# Designing a minibinder against a histidine phosphatase family protein

A protein surface that mixes aromatic and aliphatic side chains with polar and charged groups poses two chemical problems at once. A binder has to cover the nonpolar parts closely enough to exclude water, and it has to offer new partners to the polar groups that lose water in the process. The site considered here is such a surface, formed by helices and loops of a histidine phosphatase family protein from Eubacteriales.

The target sequence, which may be one domain of the protein, is: MLKLYLVRHGETLWNQENKVLGRTDIPLNERGIAQARALGEKLRDISFDHIYTSPLQRAEETANCIAAAQKNPGDIVPEKAAELIEMNFGTCEGLPRDSEAYQTEKHRYFARYEGGESFLDVAARIYPYLQRLRREHNGETILLVTHNGICRMITSYFHPMSNDGFETFTQGNAEEQFFIMP

The starting design, a helical minibinder of 67 residues, is: MTDEEFDELLEEVVEQILEAPGKLTVQQAIKIFVQIVQAYAENEDDAEDMLEELREAYEYLEEEFED

Structure prediction before any mutation:
């Protein structure tokens, strides 16, 4: 059995501006840092065996805030996992989320964004990654710090989702979910 | 499973997704596709090739049913 905590990074300027944010390496804004620190205090009583983070700075900064709040902060250092990097939205990067271009592409569930990835591409790297975590961390409690697209995919691994629920999925900035892998 | 058996399974799964949308959700289709790749791919290069074939088959059939 593996206990899995799943966190979406804190707020960035592009989240505040309602822009499509994938592989562009935008840092946390001031509110995002405050959110990450508050989440670290909320989770301080959970003893994580490992903290894995997306290599993008907004996720790494969030993971660092959580690690710093742990009761033994020198004992846990976030480790980068390439699999946790956000979906590549290609030419949609930086577009308004309400733009026609983005809204059209997000409705095409298996088509790749131009210059980017499809939901199938993301699942193909995330689902085996979750199974590897289950094998390697049996009996442990781990934290993953990542992005909305990856949170959607991980949530879809554990829970049934309607097409509308999948398309509209969002996890709040610096918000956690909890799963058990039996 | 032979390549021919896999091709038949792939077409059947994609048809079920497209022709009877109440049977499978997008999330369920994703799980099936990834599980097929995990069960039958021999290595990472083979897995990537299978994912590409699954994606192309779905896009082809989706276009046929949009009209």

All structures and outcomes here are computer predictions, and none has been measured. Each trial changes the best design so far and is compared with it. At the outset, the calculation cannot place the binder on the target with any confidence.

## Trial 1: Gln27Asn and Lys31Thr

Gln27Asn and Lys31Thr, both in the binder's second helix, are together disfavored by the calculation. Each shortens a polar side chain, and the second also removes a positive charge. Neither design has a reliable position on the target, so contacts cannot explain the result. The starting design is kept.

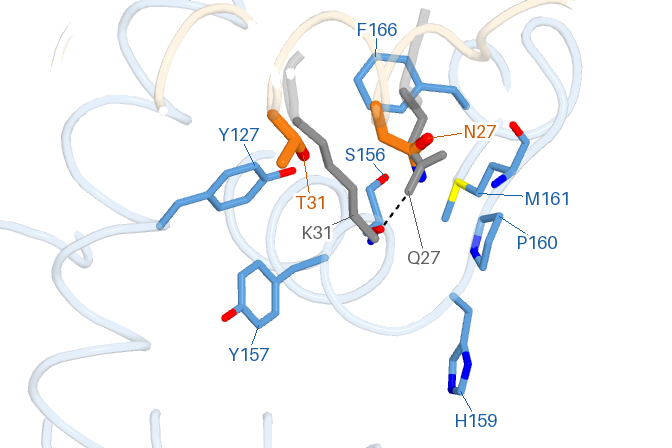
Gln27Asn and Lys31Thr near target Tyr127, Ser156, Tyr157 and Met161, with old side chains in gray, new ones in orange and target residues in blue. Here and below, any dashes link polar atoms that lie close in one sampled model; the text counts only contacts that most of the models share.

## Trial 2: Thr25Ser and Gln38Tyr

Combining Thr25Ser, in the loop before the second helix, with Gln38Tyr, within that helix, gives a predicted loss. One change removes a methyl group and the other replaces a flexible amide with an aromatic ring. The binder's placement remains uncertain, and the loss cannot be assigned to either change. Both are dropped.

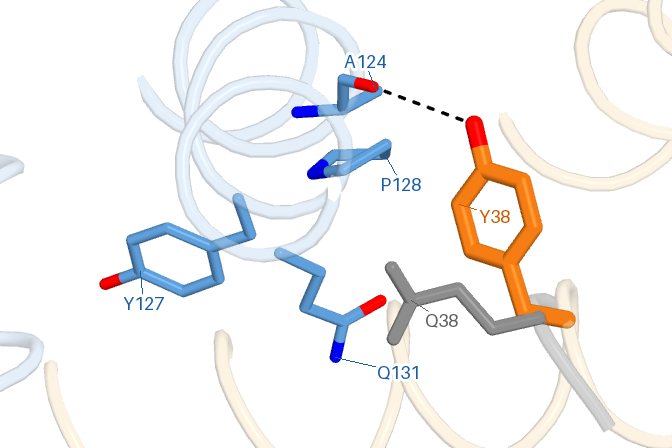
Gln38Tyr with target Ala124, Tyr127, Pro128 and Gln131.

## Trial 3: Ile30Gln

Ile30Gln, in the second helix, is predicted to destabilize the complex. It exchanges a branched hydrocarbon for an amide, which is costly to bury without hydrogen-bonding partners. That could be the reason, but there is no dependable model of the interface to check it against. Ile30 stays.

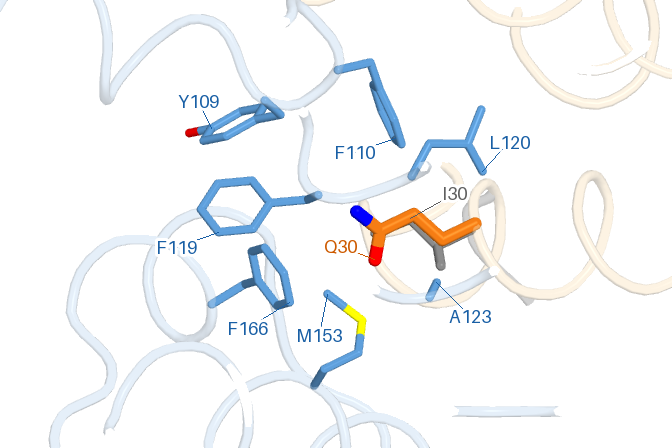
Ile30Gln with target residues including Tyr109, Phe110, Phe119 and Leu120.

## Trial 4: Val26Asn

Val26Asn, near the start of the second helix, is favored by the calculation, and the binder now takes up a defined position. Asn26 lies against target Tyr109 and Asn163 and makes a backbone hydrogen bond to Asn163.

A small amide plausibly suits these neighbors better than valine, since both carry polar groups. The hydrogen bond involves the backbone, however, so the side chain may help indirectly by letting this end of the helix settle. Asn26 is carried forward.

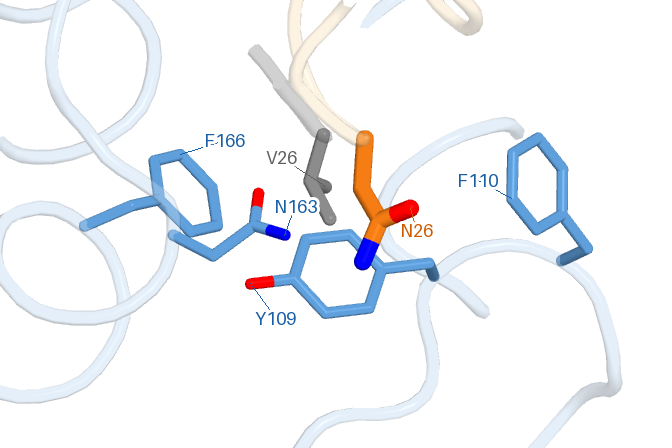
Val26Asn with target Tyr109, Phe110, Asn163 and Phe166.

## Trial 5: Leu51Val

Leu51Val, in the third helix, brings a predicted loss. Leu51 rests on target Leu120 and Ala124, whereas the valine variant can no longer be placed reliably. Valine is just as nonpolar in character but is shorter and less suited to a helix, so the likely lesson is that hydrophobicity needs the right reach and shape. Leu51 is retained.

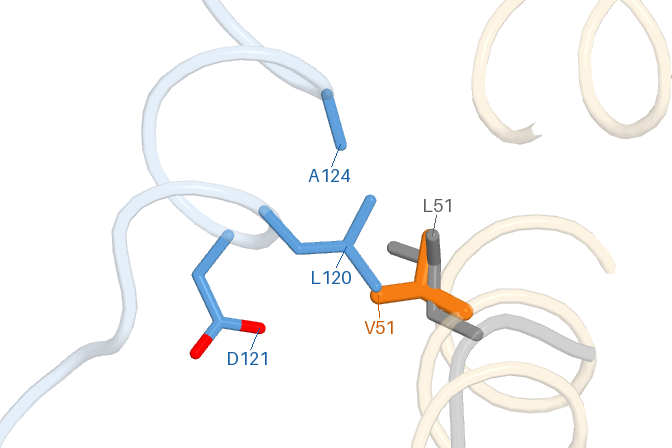
Leu51Val with target Leu120, Asp121 and Ala124.

## Trial 6: Val34Ile and Tyr58Trp

Val34Ile in the second helix and Tyr58Trp in the third are together predicted to stabilize the complex. Both keep their partners: Ile34 touches target Ala123, Ala124 and Tyr127, as valine does, and Trp58 takes over the contact with target Phe110. Elsewhere, binder Glu52 gains a salt bridge to target Arg112, while binder Gln38 loses its packing against target Pro128.

The larger side chains may cover the same nonpolar patches more fully, although neither is tested alone and the salt bridge may also contribute. Both changes enter the best design so far.

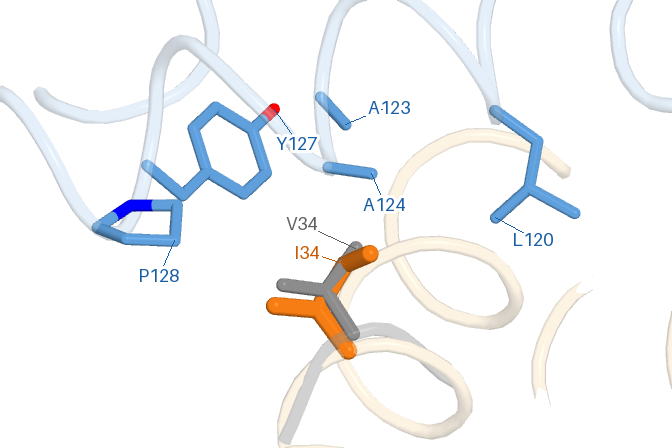
Val34Ile with target Leu120, Ala123, Ala124, Tyr127 and Pro128.

## Trial 7: Arg55Tyr

Arg55Tyr, in the third helix, produces a large predicted loss. Arg55 lies against target Phe110 and Arg112, close to the latter's positive charge. Removing that repulsion might seem helpful, yet with tyrosine the binder has no well-defined position. In this design the long, flexible arginine may fit where a rigid ring does not, but the contacts do not account for the size of the loss. Arg55 stays.

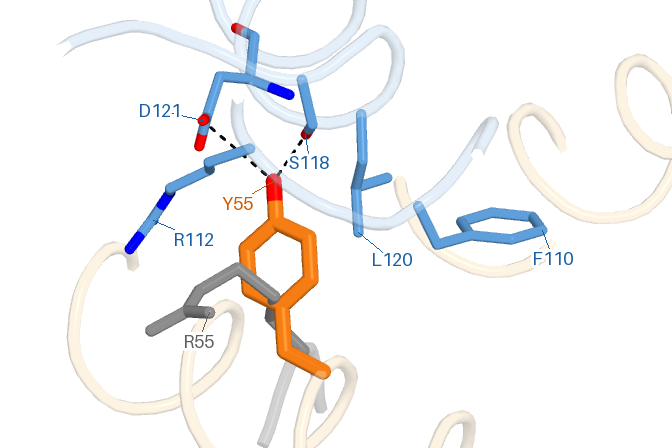
Arg55Tyr with target Phe110, Arg112, Ser118, Leu120 and Asp121.

## Trial 8: Ala29Arg, Arg55Phe and Glu59Arg

Ala29Arg in the second helix, with Arg55Phe and Glu59Arg in the third, is strongly disfavored by the calculation. Beforehand, Ala29 only grazes target Phe110, Arg55 lies against Phe110 and Arg112, and Glu59 touches target Ala111. Afterward, no reliable arrangement is found.

The new arginines add bulk and positive charge near the loop that carries target Arg112, and phenylalanine has no polar group to offer it. Any of these could matter, and the trial cannot separate them. None is kept.

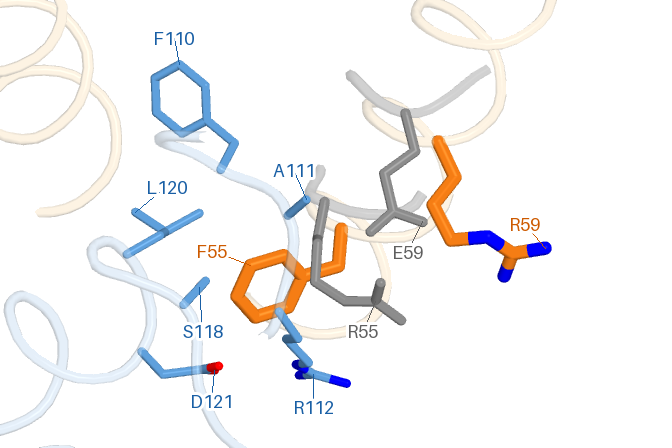
Arg55Phe and Glu59Arg with target residues including Phe110, Ala111, Arg112 and Asp121.

## Trial 9: Gln38Met

Gln38Met, in the second helix, is predicted to destabilize the complex. Gln38 hydrogen-bonds to target Gln131. Methionine gives up that bond and instead packs against Pro128 and Gln131, while binder Thr25 gains contact with target Ser162. In this design, the added packing apparently does not repay the lost polar interaction, and Gln38 remains.

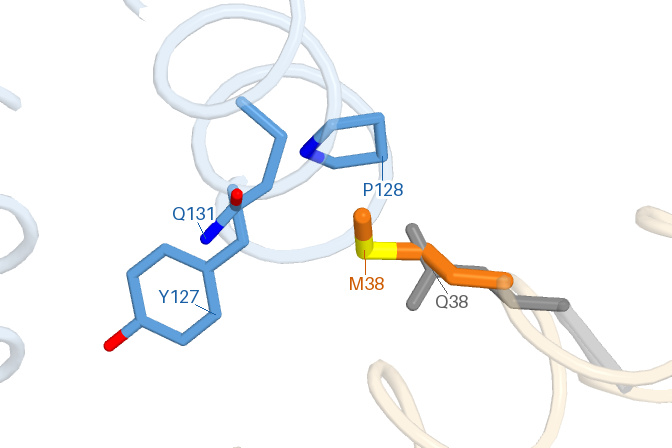
Gln38Met with target Tyr127, Pro128 and Gln131.

## Trial 10: Thr25Ser

Thr25Ser on its own yields a predicted gain. Thr25 only brushes the target loop at Met161, Ser162 and Asn163. Ser25 hydrogen-bonds to the backbone of Met161 and sits against Ser162, and nearby binder Gln27 gains a hydrogen bond to the backbone of target Ser156.

Serine keeps the hydroxyl but lacks the methyl group, which probably allows a closer approach to the target's main chain. The same change was part of the disfavored pair in trial 2, so a paired result in one design need not predict a single change in another. Ser25 is carried forward.

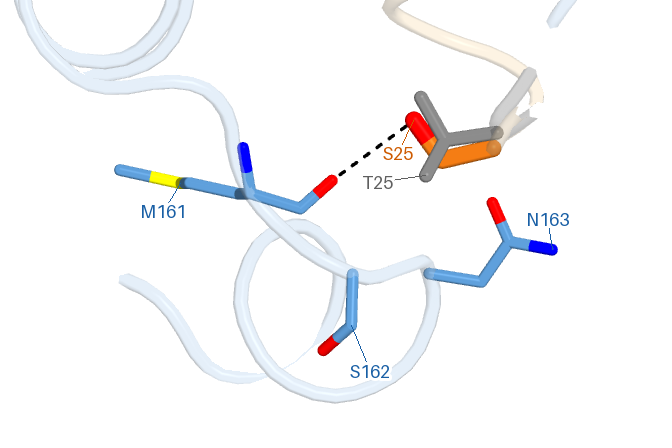
Thr25Ser with target Met161, Ser162 and Asn163.

## Trial 11: Arg55Glu

Arg55Glu is predicted to destabilize the complex severely. In the best design so far, Arg55 packs against target Phe110 and Leu120, hydrogen-bonds to Ser118 and the Phe110 backbone, and forms a salt bridge with Asp121. With glutamate, the binder loses its defined position.

Target Arg112 alone would suggest an acidic partner here. But glutamate cannot donate hydrogen bonds as arginine does, and it would bring a negative charge toward Asp121, which likely outweighs any attraction. Arg55 is retained.

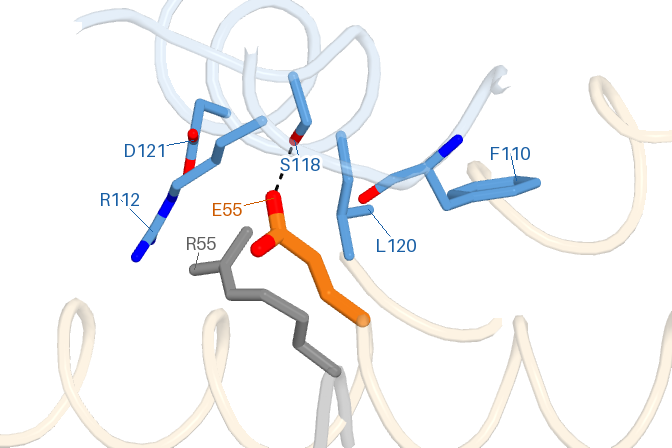
Arg55Glu with target Phe110, Arg112, Ser118, Leu120 and Asp121.

## Trial 12: Gln38Met

Gln38Met, now in the design carrying Ser25, is again disfavored by the calculation. The hydrogen bond to target Gln131 gives way to packing on Pro128 and Gln131. Binder Gln27 gains a hydrogen bond to target Ser156, and binder Ile34 reaches Pro128, but these additions evidently do not compensate. A longer list of contacts does not guarantee a more stable predicted complex. Gln38 stays.

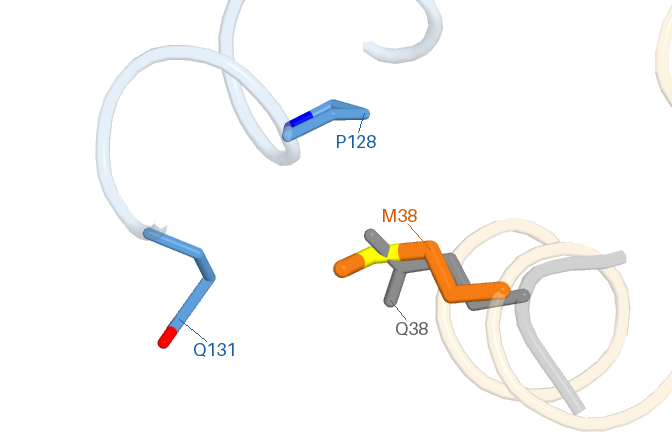
Gln38Met with target Pro128 and Gln131.

## Trial 13: Phe6Trp, Ala29Ile and Gln38Met

Phe6Trp in the first helix, with Ala29Ile and Gln38Met in the second, gives a predicted gain. Position 6 has no persistent contact with the target before or after. Ile29 packs against target Phe110, which alanine scarcely reaches, and Met38 trades the Gln131 hydrogen bond for contact with Pro128. Binder Gln27 also gains a hydrogen bond to target Ser156, and binder Ile34 gains contact with Leu120.

Fuller coverage of the Phe110 ring is a reasonable explanation, especially as Gln38Met alone was disfavored in this same design. Still, Ile29 is never tested alone, and Trp6 could act through the binder's fold. All three changes are carried forward.

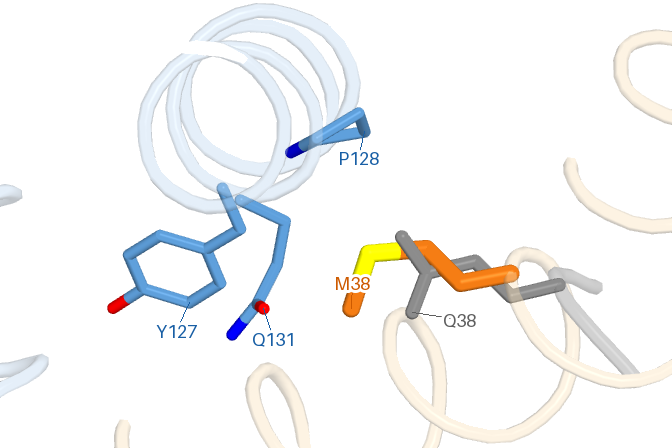
Gln38Met with target Tyr127, Pro128 and Gln131.

## Trial 14: Ile30Val, Phe33Ile and Leu51Asp

Ile30Val and Phe33Ile in the second helix, with Leu51Asp in the third, cause a large predicted loss. The original residues form a continuous nonpolar surface. Ile30 meets target Tyr109, Phe110, Phe119 and Leu120, Phe33 meets Phe110 and Leu120, and Leu51 meets Leu120 and Ala124. The variant cannot be placed with confidence.

Two side chains shrink and the third puts a charge against hydrocarbon, all around target Leu120. This probably disrupts the center of the interface, though each change's share is unknown. All are discarded.

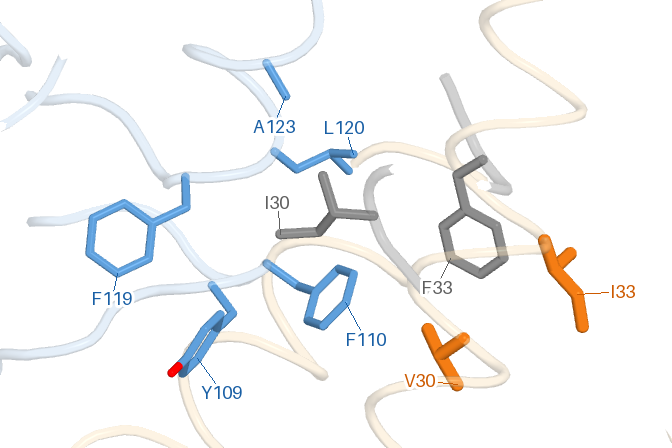
Ile30Val and Phe33Ile, with the variant laid onto the earlier design's pose, beside target Tyr109, Phe110, Phe119, Leu120 and Ala123.

## Trial 15: Arg55Tyr

Arg55Tyr now leaves the predicted stability about unchanged. Arginine's salt bridge to target Asp121 and hydrogen bond to the Phe110 backbone are lost, but so is its repulsion with Arg112. Tyr55 packs against Phe110, Arg112, Ser118 and Leu120 and hydrogen-bonds to Arg112, Ser118 and Asp121. Binder Asn26 loses contact with Phe110.

Tyrosine's hydroxyl can both donate and accept hydrogen bonds, which suits these mixed neighbors. The contrast with trial 7 suggests that the changes adopted since then anchor the binder well enough to accommodate the ring. With no gain, Arg55 is kept.

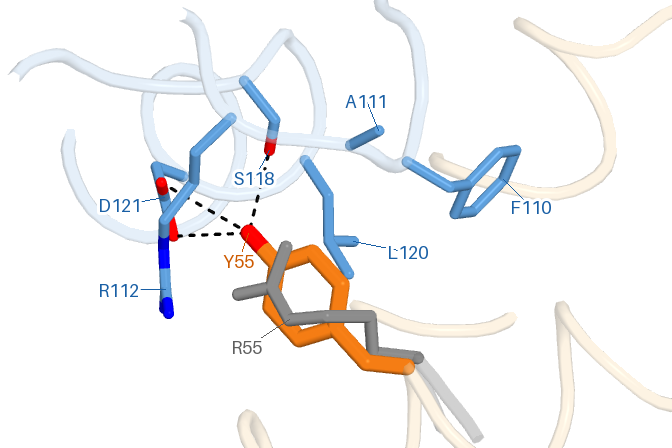
Arg55Tyr with target residues including Phe110, Arg112, Ser118, Leu120 and Asp121.

## The final design

The best design overall comes from trial 13 and carries Phe6Trp, Thr25Ser, Val26Asn, Ala29Ile, Val34Ile, Gln38Met and Tyr58Trp. The calculation favors it far above the starting design and predicts its interface with confidence.

Its sequence is: MTDEEWDELLEEVVEQILEAPGKLSNQQIIKIFIQIVMAYAENEDDAEDMLEELREAWEYLEEEFED

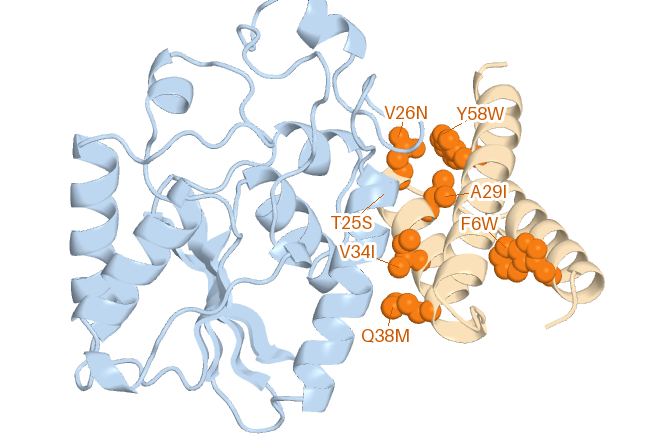
The whole final complex, with the target in pale blue, the binder in pale orange and side chains that differ from the start as orange spheres.

## What this target wants from a binder

The predictions favor a nonpolar center built from the binder's second and third helices. Ile29, Ile30, Phe33 and Trp58 gather around target Phe110, while Ile30, Phe33, Ile34 and Leu51 cover Leu120 and its neighbors. These positions appear to need substantial aliphatic or aromatic side chains, although much of the evidence comes from combined changes. Variants that shorten Ile30, Phe33 or Leu51, or make positions 30 or 51 polar, are disfavored.

Beside this center, the predictions favor small polar residues at binder positions 25 and 26, facing target Met161 to Asn163. Binder Gln27 extends the hydrogen bonding to target Tyr127, Ser156 and Met161, and binder Lys31 reaches the backbone of target Tyr157. At position 38, methionine is accepted only alongside other changes, and on its own it is disfavored relative to glutamine.

Binder position 55 appears to need a long side chain that can donate hydrogen bonds near target Ser118 and Asp121. Arginine serves despite the nearby Arg112, and tyrosine matches it only in the final design. The predictions argue against glutamate here, and against choosing any charge from a single neighboring residue.